# Designing an antibody Fv against SoxS

The target was the regulatory protein SoxS from Rhodobacterales.

Target sequence: MHLLKPLIFAASVSVLAAGTDHAVAEPQLIMVDQPGCIYCERWEAEIGPAYPKTAEGQFAPLLRADLREGPPDGVSYARRVTFTPTFILIEDGTELARLDGYPGEDFFWPLLTRLLTENTDFASQKPAETVQN

Starting design: VH: EVQLQESGPSLVKPSQTLSLTCSVTGDFIMFTEWSWIRKFPGNKLEYMGYIDGAGDTSYHPSLKSRISITRDTSKNQYYLQLNSVTTEDTATYYCARYIGDYWGQGTSVTVSS VL: DIVLTQSPATLSVTPGDSVSLSCRASQSVKNYLHWYQQKSHESPRLLIKYRKHRGSGIPSRFSGSGSGTDFTLSINSVETEDFGMYFCQQTVTDSRTFGGGTKLEIK

Co-folded model of the target and the binder:
Amino acid sequence: MHLLKPLIFAASVSVLAAGTDHAVAEPQLIMVDQPGCIYCERWEAEIGPAYPKTAEGQFAPLLRADLREGPPDGVSYARRVTFTPTFILIEDGTELARLDGYPGEDFFWPLLTRLLTENTDFASQKPAETVQN
Amino acid sequence: EVQLQESGPSLVKPSQTLSLTCSVTGDFIMFTEWSWIRKFPGNKLEYMGYIDGAGDTSYHPSLKSRISITRDTSKNQYYLQLNSVTTEDTATYYCARYIGDYWGQGTSVTVSS
Amino acid sequence: DIVLTQSPATLSVTPGDSVSLSCRASQSVKNYLHWYQQKSHESPRLLIKYRKHRGSGIPSRFSGSGSGTDFTLSINSVETEDFGMYFCQQTVTDSRTFGGGTKLEIK
């Protein structure tokens, strides 16, 4: 009896939500660190607390990786990492770009935003699109 | 507004060293990867190598014995040296940021006696 | 070393046509494959990086697809400024090999 369910919306939304294959990638930022890394400690103090609260950090959540243990499972770096910190932008297990080192708080944010806007769909400050209910 | 500009000789004799400079404006060379690429007559591109933000280098295996890439961060420049050139090194040489999101205009180098 | 084979070597089309350019790798390059355009007397221009990501300022008529060993650059509705050489590149190995190129020319 109810053969009619107006599920047109649900089917469309499902396909949109899945988007692609099951390994749908959201961008992530990997911070490669190691014990005793002084500039890694500065990043953690100066950027770390704010990072997950920013548009950048919500778009590309942080994942920490150890220099000596190599890439996390399912991740491939485009080249060796030879020092820390190194920040690597990953999507679907593939490196898209990296920032070699921590340049200090004042330079980190604009360099990260550039990394995201040049390599992903990230758009900092889109007034018309930032309205989300 | 990142700009790269190659400079150096347009003619080099066989067995000499080719030295080129890439001058960068609108970015700092110490935070990303910077590359040299060349294009041979006949439209063949060859990746030569890079220097990264830590100053570490990687080179094409066939060039490894005679190539050197260095930098001077105070001048915001990086350099190519190719030793023992032959006529087969005649090409247009490009500097590029990263995998080529910005390129220099290229400089034509002829190796001829 | 990884060989990248591009086909066709030359592709003649009329503006408005849609085309596909092929790049085949001799072994897997995962997603580390990039596409460049080079017009006469100009520097190469990055079109597509990491299989599918358009470079900055690249029109949406350019798209990349494929994975592993078989990659395609698609141009929907070719425009007159699109004629020139197209190269693929792998960056999995230190040689970072380029393909031999496809020339896109006006019919």
């Amino acid at each position: 009896m109810h053969l009619l369910k107006p599920l047109i919306f649900a089917a469309s939304v499902s396909v949109l939500a899945a988007g692609t294959d099951h390994a749908v990638a959201e961008p992530q930022l990997i911070m490669v660190d190691q014990p005793g890394c002084i500039y890694c400690e500065r990043w953690e103090a100066e950027i770390g607390p704010a990072y997950p609260k920013t548009a950048e950090g919500q778009f590309a959540p942080l994942l920490r990786a150890d220099l000596r243990e190599g890439p996390p499972d399912g991740v491939s770096y485009a080249r060796r990492v030879t020092f820390t910190p190194t920040f690597i932008l990953i999507e679907d297990g593939t490196e898209l770009a990296r920032l070699d080192g921590y340049p200090g708080e004042d330079f980190f944010w604009p360099l990260l935003t550039r990394l995201l806007t040049e390599n992903t769909d990230f758009a900092s400050q889109k007034p018309a699109e930032t309205v989300q209910n | 507004e990142v700009q790269l500009q190659e400079s150096g000789p347009s003619l080099v004799k066989p067995s000499q060293t080719l030295s080129l400079t890439c001058s960068v404006t609108g970015d700092f060379i110490m935070f990303t990867e910077w590359s040299w690429i060349r294009k041979f007559p006949g439209n063949k591109l060859e990746y030569m190598g890079y220097i990264d933000g830590a100053g570490d280098t990687s080179y094409h295996p066939s060039l490894k014995s005679r190539i050197s890439i260095t930098r001077d961060t105070s001048k915001n420049q990086y350099y190519l040296q190719l030793n023992s050139v032959t006529t087969e090194d005649t090409a247009t040489y490009y500097c590029a940021r990263y995998i080529g999101d910005y390129w220099g205009q290229g400089t034509s180098v002829t190796v001829s006696s | 070393d990884i060989v990248l084979t591009q086909s066709p070597a030359t592709l003649s089309v009329t503006p408005g046509d849609s085309v596909s350019l092929s790049c085949r790798a001799s072994q897997s390059v995962k997603n580390y494959l990039h596409w460049y355009q080079q017009k006469s007397h100009e520097s190469p221009r990055l079109l597509i990086k990491y299989r599918k990501h358009r470079g900055s300022g690249i029109p949406s008529r350019f798209s990349g697809s494929g994975s592993g060993t078989d990659f395609t650059l698609s141009i929907n509705s070719v425009e007159t400024e699109d004629f020139g050489m197209y190269f693929c590149q792998q960056t999995v190995t230190d040689s970072r090999t380029f393909g031999g190129g496809t020339k896109l020319e006006i019919k």

All structures and changes in binding described here were computational predictions, and none was confirmed by experiment.

## Contacts across both chains

The first variant changed H:Ala54 to Leu, H:Arg97 to Gln and L:Asn31 to Ser, and was predicted to bind far worse than the starting design. (H: and L: mark the binder's heavy and light chains, unprefixed residues belong to the target, and numbering is sequential along each chain.)

Originally, H:Ala54 in CDR-H2 rested against Phe83, H:Arg97 in CDR-H3 formed a salt bridge with Glu118, and L:Asn31 in CDR-L1 hydrogen-bonded to Thr94. Leucine may have been too bulky, glutamine lacked the charge, and serine had less reach. However, the variant could not be placed reliably on the target, and the cause remained uncertain. The starting sequence stayed as the working design.

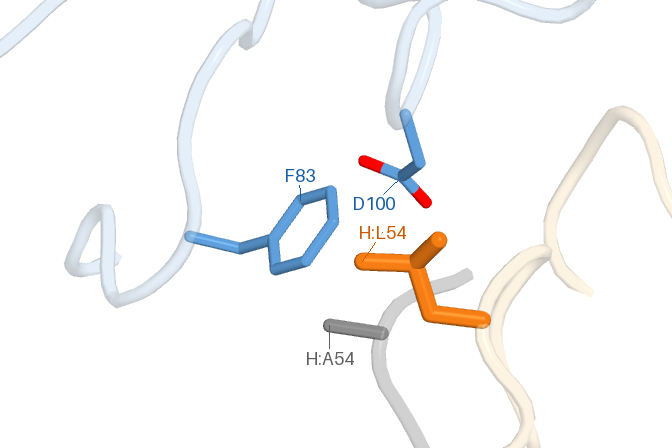
H:Ala54 to Leu near Phe83 and Asp100, with the old side chain in gray, the new one in orange and target residues in blue. In every panel, a dashed line is a polar contact in that particular model; the text goes by what most predictions agree on, which may be fewer bonds.

Changing H:Thr32 to Arg together with L:His53 to Phe was expected to enhance affinity. In CDR-L2, the histidine had packed against Leu96 alone, whereas phenylalanine also covered Glu91 and Thr94. A larger, nonpolar ring plausibly suited these strand residues, since even polar side chains offer carbon atoms to pack against.

In CDR-H1, threonine had only grazed the target, and arginine brought a positive charge near Arg114, which was no obvious benefit. The phenylalanine was the more appealing explanation, but neither substitution was tested alone. Both entered the working design.

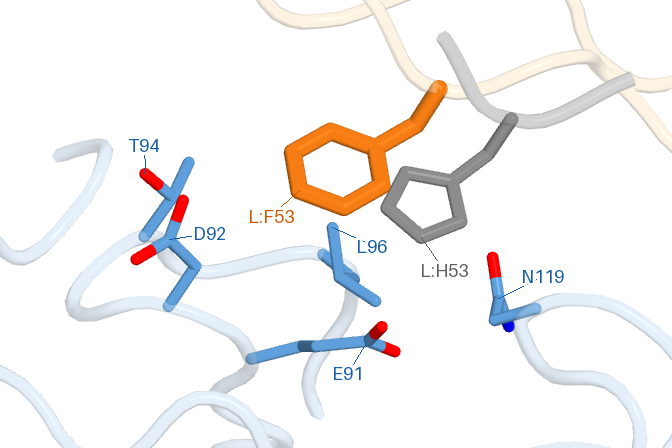
L:His53 to Phe among Glu91, Asp92, Thr94, Leu96 and Asn119.

## The Arg79 loop and the strand around Thr94

Replacing H:Glu33 with Tyr was predicted to destabilize the complex severely. This CDR-H1 glutamate had formed a salt bridge with Arg79, in a target loop. Tyrosine removed the negative charge and added a bulky ring, and no reliable binding arrangement emerged. Because the substitution stood alone, it showed that the position mattered, probably through its charge pairing. Glutamate was retained.

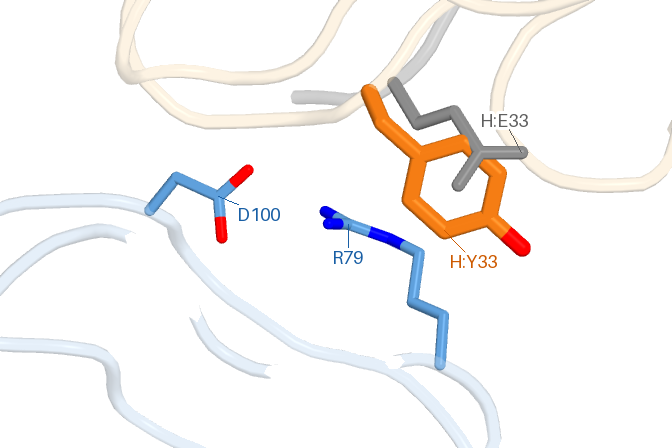
H:Glu33 to Tyr beside Arg79 and Asp100.

The next variant combined H:Ile29 to Val, H:Tyr98 to Asp and L:Asn31 to Lys, and was predicted to bind better. By then L:Asn31 was only brushing Thr94. Lysine packed against that residue and hydrogen-bonded both to it and to the backbone of Gly93, an arrangement suited to a long, flexible side chain ending in a donor.

Neither residue at H:29 made lasting contact, while H:Asp98 gave up the tyrosine's packing on Ala97. Elsewhere, H:Phe28 gained contact with Leu111, and H:Arg32 was no longer close to Arg114. The benefit could not be assigned to one substitution, and all three were carried forward.

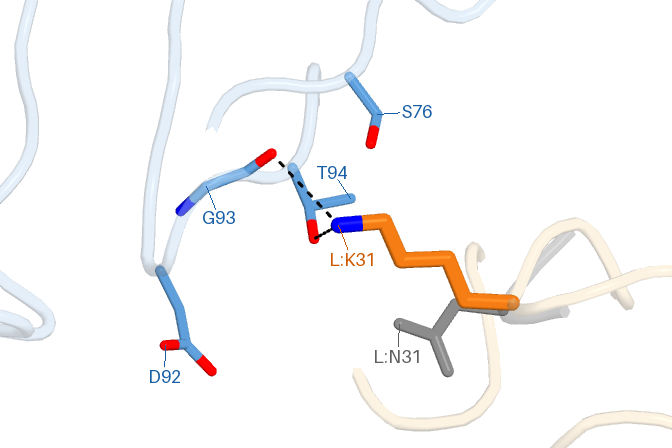
L:Asn31 to Lys near Ser76, Asp92, Gly93 and Thr94.

With H:Asp52 changed to His, the variant was far inferior by the score. The CDR-H2 aspartate had paired with Arg79 while lying close to the similarly charged Asp100. Histidine hardly engaged either residue, and the neighboring H:Gly53 lost its backbone hydrogen bond to Asp100. Any relief from repulsion was apparently outweighed by these losses, so aspartate stayed.

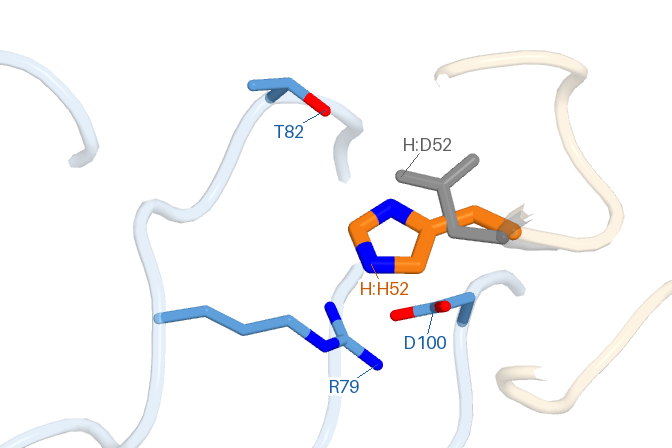
H:Asp52 to His with Arg79, Thr82 and Asp100.

A large drop in affinity was expected when L:Tyr32 was changed to Arg. The CDR-L1 tyrosine had hydrogen-bonded to the backbone of Tyr77. Arginine did so too, and added hydrogen bonds to Ser76 and the Ala78 backbone, along with packing on Ala78. However, L:Lys31 lost its hold on Gly93 and Thr94. The new contacts may have come at the expense of more useful ones next door, and the substitution was dropped.

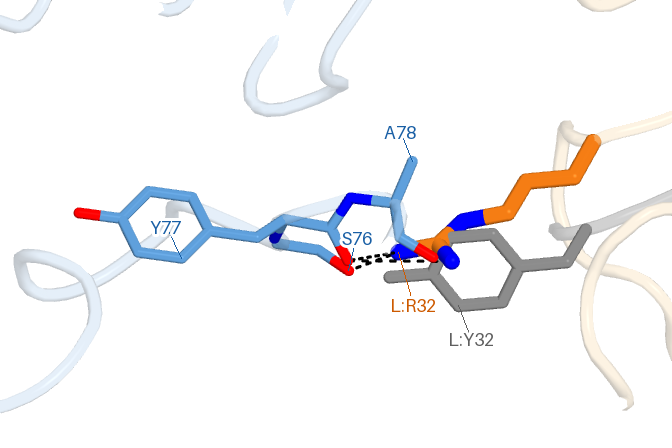
L:Tyr32 to Arg beside Ser76, Tyr77 and Ala78.

## Around Asp100 and the target helix

A variant carrying H:Asp27 to Glu, H:Phe31 to Pro and L:Ser56 to Lys was predicted to bind worse. Where aspartate had made only glancing contact, the longer H:Glu27 packed on Leu111 and formed a salt bridge with Arg114, both in the target helix. L:Lys56 likewise reached further than serine, packing on Glu118 and hydrogen-bonding to the Thr117 backbone.

H:Pro31 kept the backbone hydrogen bond with Asp100 and touched Leu111, but lost the phenylalanine's packing on Gly101 and Pro103. H:Phe28 also lost contact with Leu111. Reduced aromatic packing in CDR-H1 may have outweighed the gains, although the substitutions were not separated. None was kept.

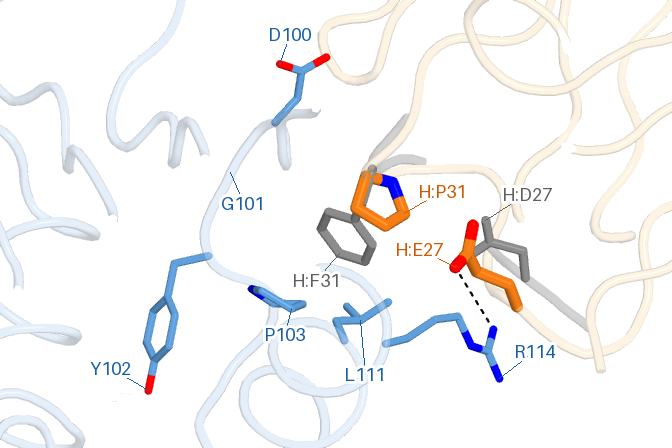
H:Phe31 to Pro and H:Asp27 to Glu near Asp100, Gly101, Tyr102, Pro103, Leu111 and Arg114.

Returning H:Val29 to Ile while changing H:Gly53 to Phe was predicted to destabilize the complex greatly. No dependable model of the bound state resulted. Isoleucine had been accommodated at H:29 earlier, so suspicion fell on H:53. Glycine there had hydrogen-bonded to Asp100 through its backbone, and a large ring may have blocked that close approach or distorted CDR-H2. The working design was unchanged.

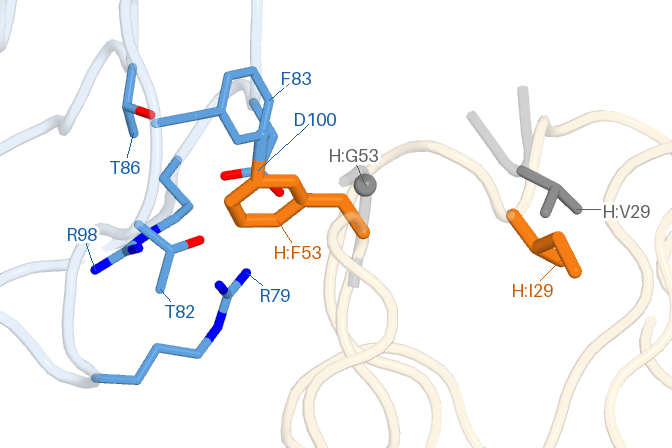
H:Gly53 to Phe and H:Val29 to Ile, shown with Arg79, Thr82, Phe83, Thr86, Arg98 and Asp100.

## The edges of the interface

Substituting L:Thr91 with Ile gave a variant predicted to bind much worse. Both side chains at this CDR-L3 position only skimmed Ala78, and the sole difference elsewhere was added packing of L:Tyr50 on Glu95. The contacts did not explain the result. Threonine was kept.

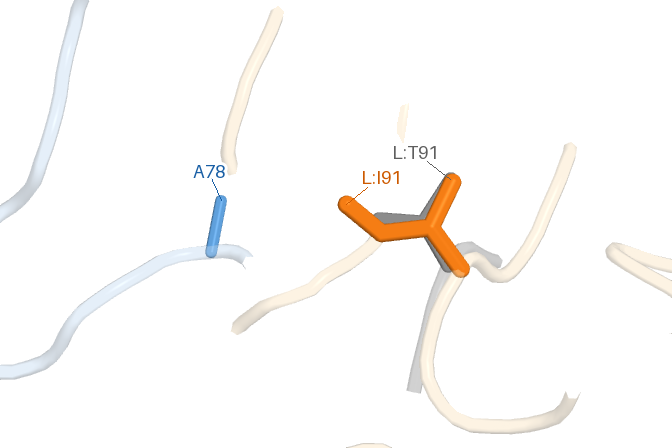
L:Thr91 to Ile near Ala78.

Shortening H:Met30 to Ala was expected to enhance affinity. Methionine and alanine alike made only marginal contact with Asp100, but nearby H:Arg32 now packed against Leu99. Removing a long side chain may have let CDR-H1 settle more favorably against the target strand. Here the gain could be credited to a single substitution, even though its mechanism seemed indirect. Alanine joined the working design.

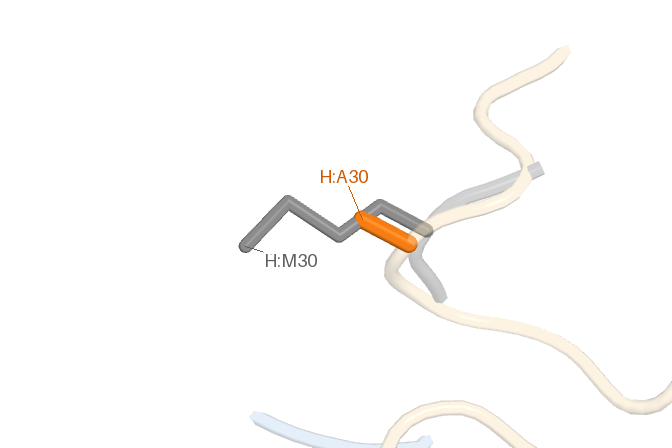
H:Met30 to Ala, with no target residue close enough to be drawn.

## Charged positions facing Arg79, Glu118 and Glu91

Together, H:Tyr50 to Arg, H:Arg97 to Met and L:Arg96 to His were expected to reduce affinity sharply. H:Tyr50 had packed against Arg79, and its replacement set one positive charge beside another. H:Met97 made no lasting contact, giving up the salt bridge to Glu118, though it also escaped the like charge of Arg114. L:His96 lost only a faint contact with Arg79.

Either heavy-chain substitution could have been costly. Both variants that replaced H:Arg97 fared poorly, but each contained other changes. This set was discarded.

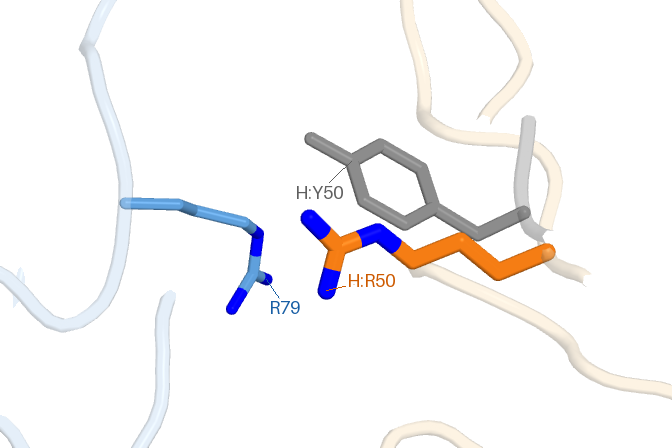
H:Tyr50 to Arg beside Arg79.

Changing L:Arg51 to Ala left predicted binding essentially unchanged. Neither residue at this CDR-L2 position consistently touched the target, which fitted the neutral outcome. H:Tyr50 lost its packing on Arg79 without an evident net cost. The working design kept arginine.

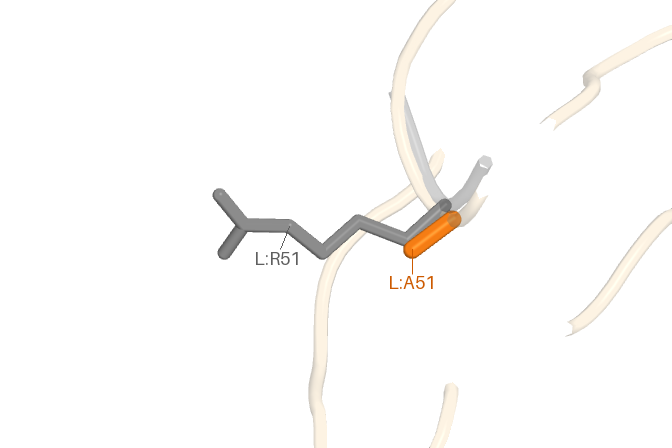
L:Arg51 to Ala, with no target residue within drawing range.

The combination of H:Asp101 to Val, H:Tyr102 to Phe and L:Phe53 to Arg was far inferior by the score. In CDR-H3, valine removed a negative charge near Glu118, but phenylalanine could only pack against that glutamate, where the tyrosine hydroxyl had hydrogen-bonded to it.

L:Arg53 formed a salt bridge with Glu91 and still packed on Leu96, yet no longer covered Thr94. L:Lys31 also lost its Gly93 hydrogen bond and its packing on Thr94, and H:Arg32 left Leu99 and again lay near Arg114. The improved charge matching apparently did not compensate, although no single cause was established. None of these substitutions was adopted.

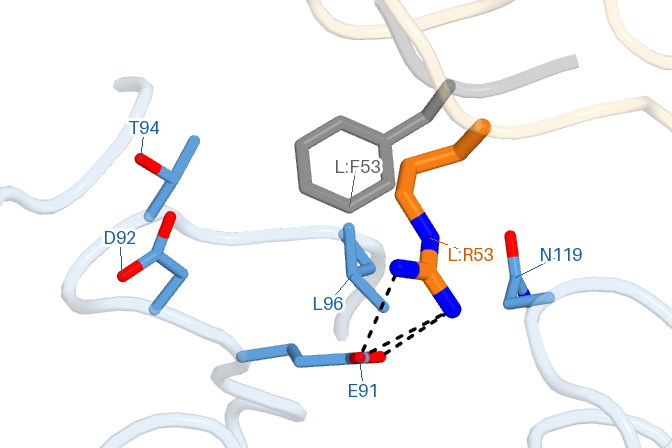
L:Phe53 to Arg among Glu91, Asp92, Thr94, Leu96 and Asn119.

Replacing L:Arg96 with Gly was predicted to have little effect on binding. This CDR-L3 arginine had scarcely reached Arg79, and glycine made no persistent contact. The surrounding interactions shifted: H:Asp98 took over from H:Asp52 in pairing with Arg79, H:Asp56 lost its hydrogen bond to Thr82, and H:Glu33 came near Arg98 and Asp100. These changes may have roughly canceled, and arginine was retained.

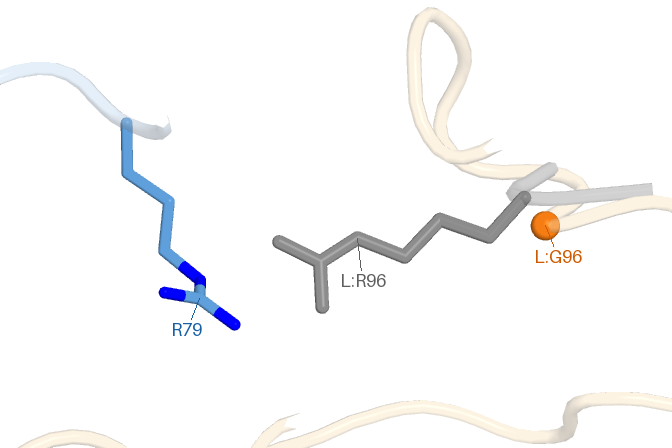
L:Arg96 to Gly near Arg79.

## The assembled interface

The best design overall carried H:Ile29 to Val, H:Met30 to Ala, H:Thr32 to Arg, H:Tyr98 to Asp, L:Asn31 to Lys and L:His53 to Phe. It was predicted to bind far better than the starting design, with a confidently modelled interface.

Final design: VH: EVQLQESGPSLVKPSQTLSLTCSVTGDFVAFREWSWIRKFPGNKLEYMGYIDGAGDTSYHPSLKSRISITRDTSKNQYYLQLNSVTTEDTATYYCARDIGDYWGQGTSVTVSS VL: DIVLTQSPATLSVTPGDSVSLSCRASQSVKKYLHWYQQKSHESPRLLIKYRKFRGSGIPSRFSGSGSGTDFTLSINSVETEDFGMYFCQQTVTDSRTFGGGTKLEIK

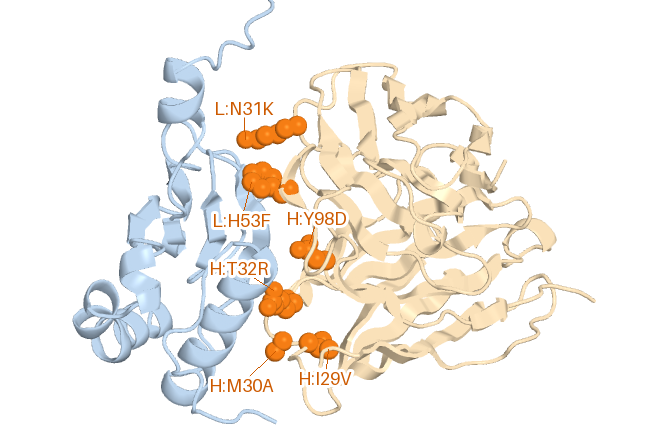
The whole final complex, with the target in pale blue, the binder in pale orange and side chains that differ from the start as orange spheres.

Around Arg79, the predictions favored acidic side chains at H:33 and H:52, each supported by a single-substitution variant, with tyrosine alongside at H:50. Near Asp100 and Phe83, they favored small residues: alanine at H:30 and, less certainly, glycine at H:53 and alanine at H:54.

The better designs kept aromatic rings at H:28, against Phe107 and Leu111, and at H:31, against Gly101 and Pro103. They met Glu118 with the positive charge of H:Arg97 and the hydroxyl of H:Tyr102. Around Thr94, they combined a long hydrogen-bond donor at L:31 with a nonpolar ring at L:53. These preferences rested on grouped substitutions and were therefore more tentative.

The predictions argued against removing the acids beside Arg79, adding positive charge there, crowding CDR-H2, or placing arginine at L:32 or isoleucine at L:91. They gave no support to seeking new salt bridges or hydrogen bonds at the expense of existing packing on Thr94, Gly101 and Pro103.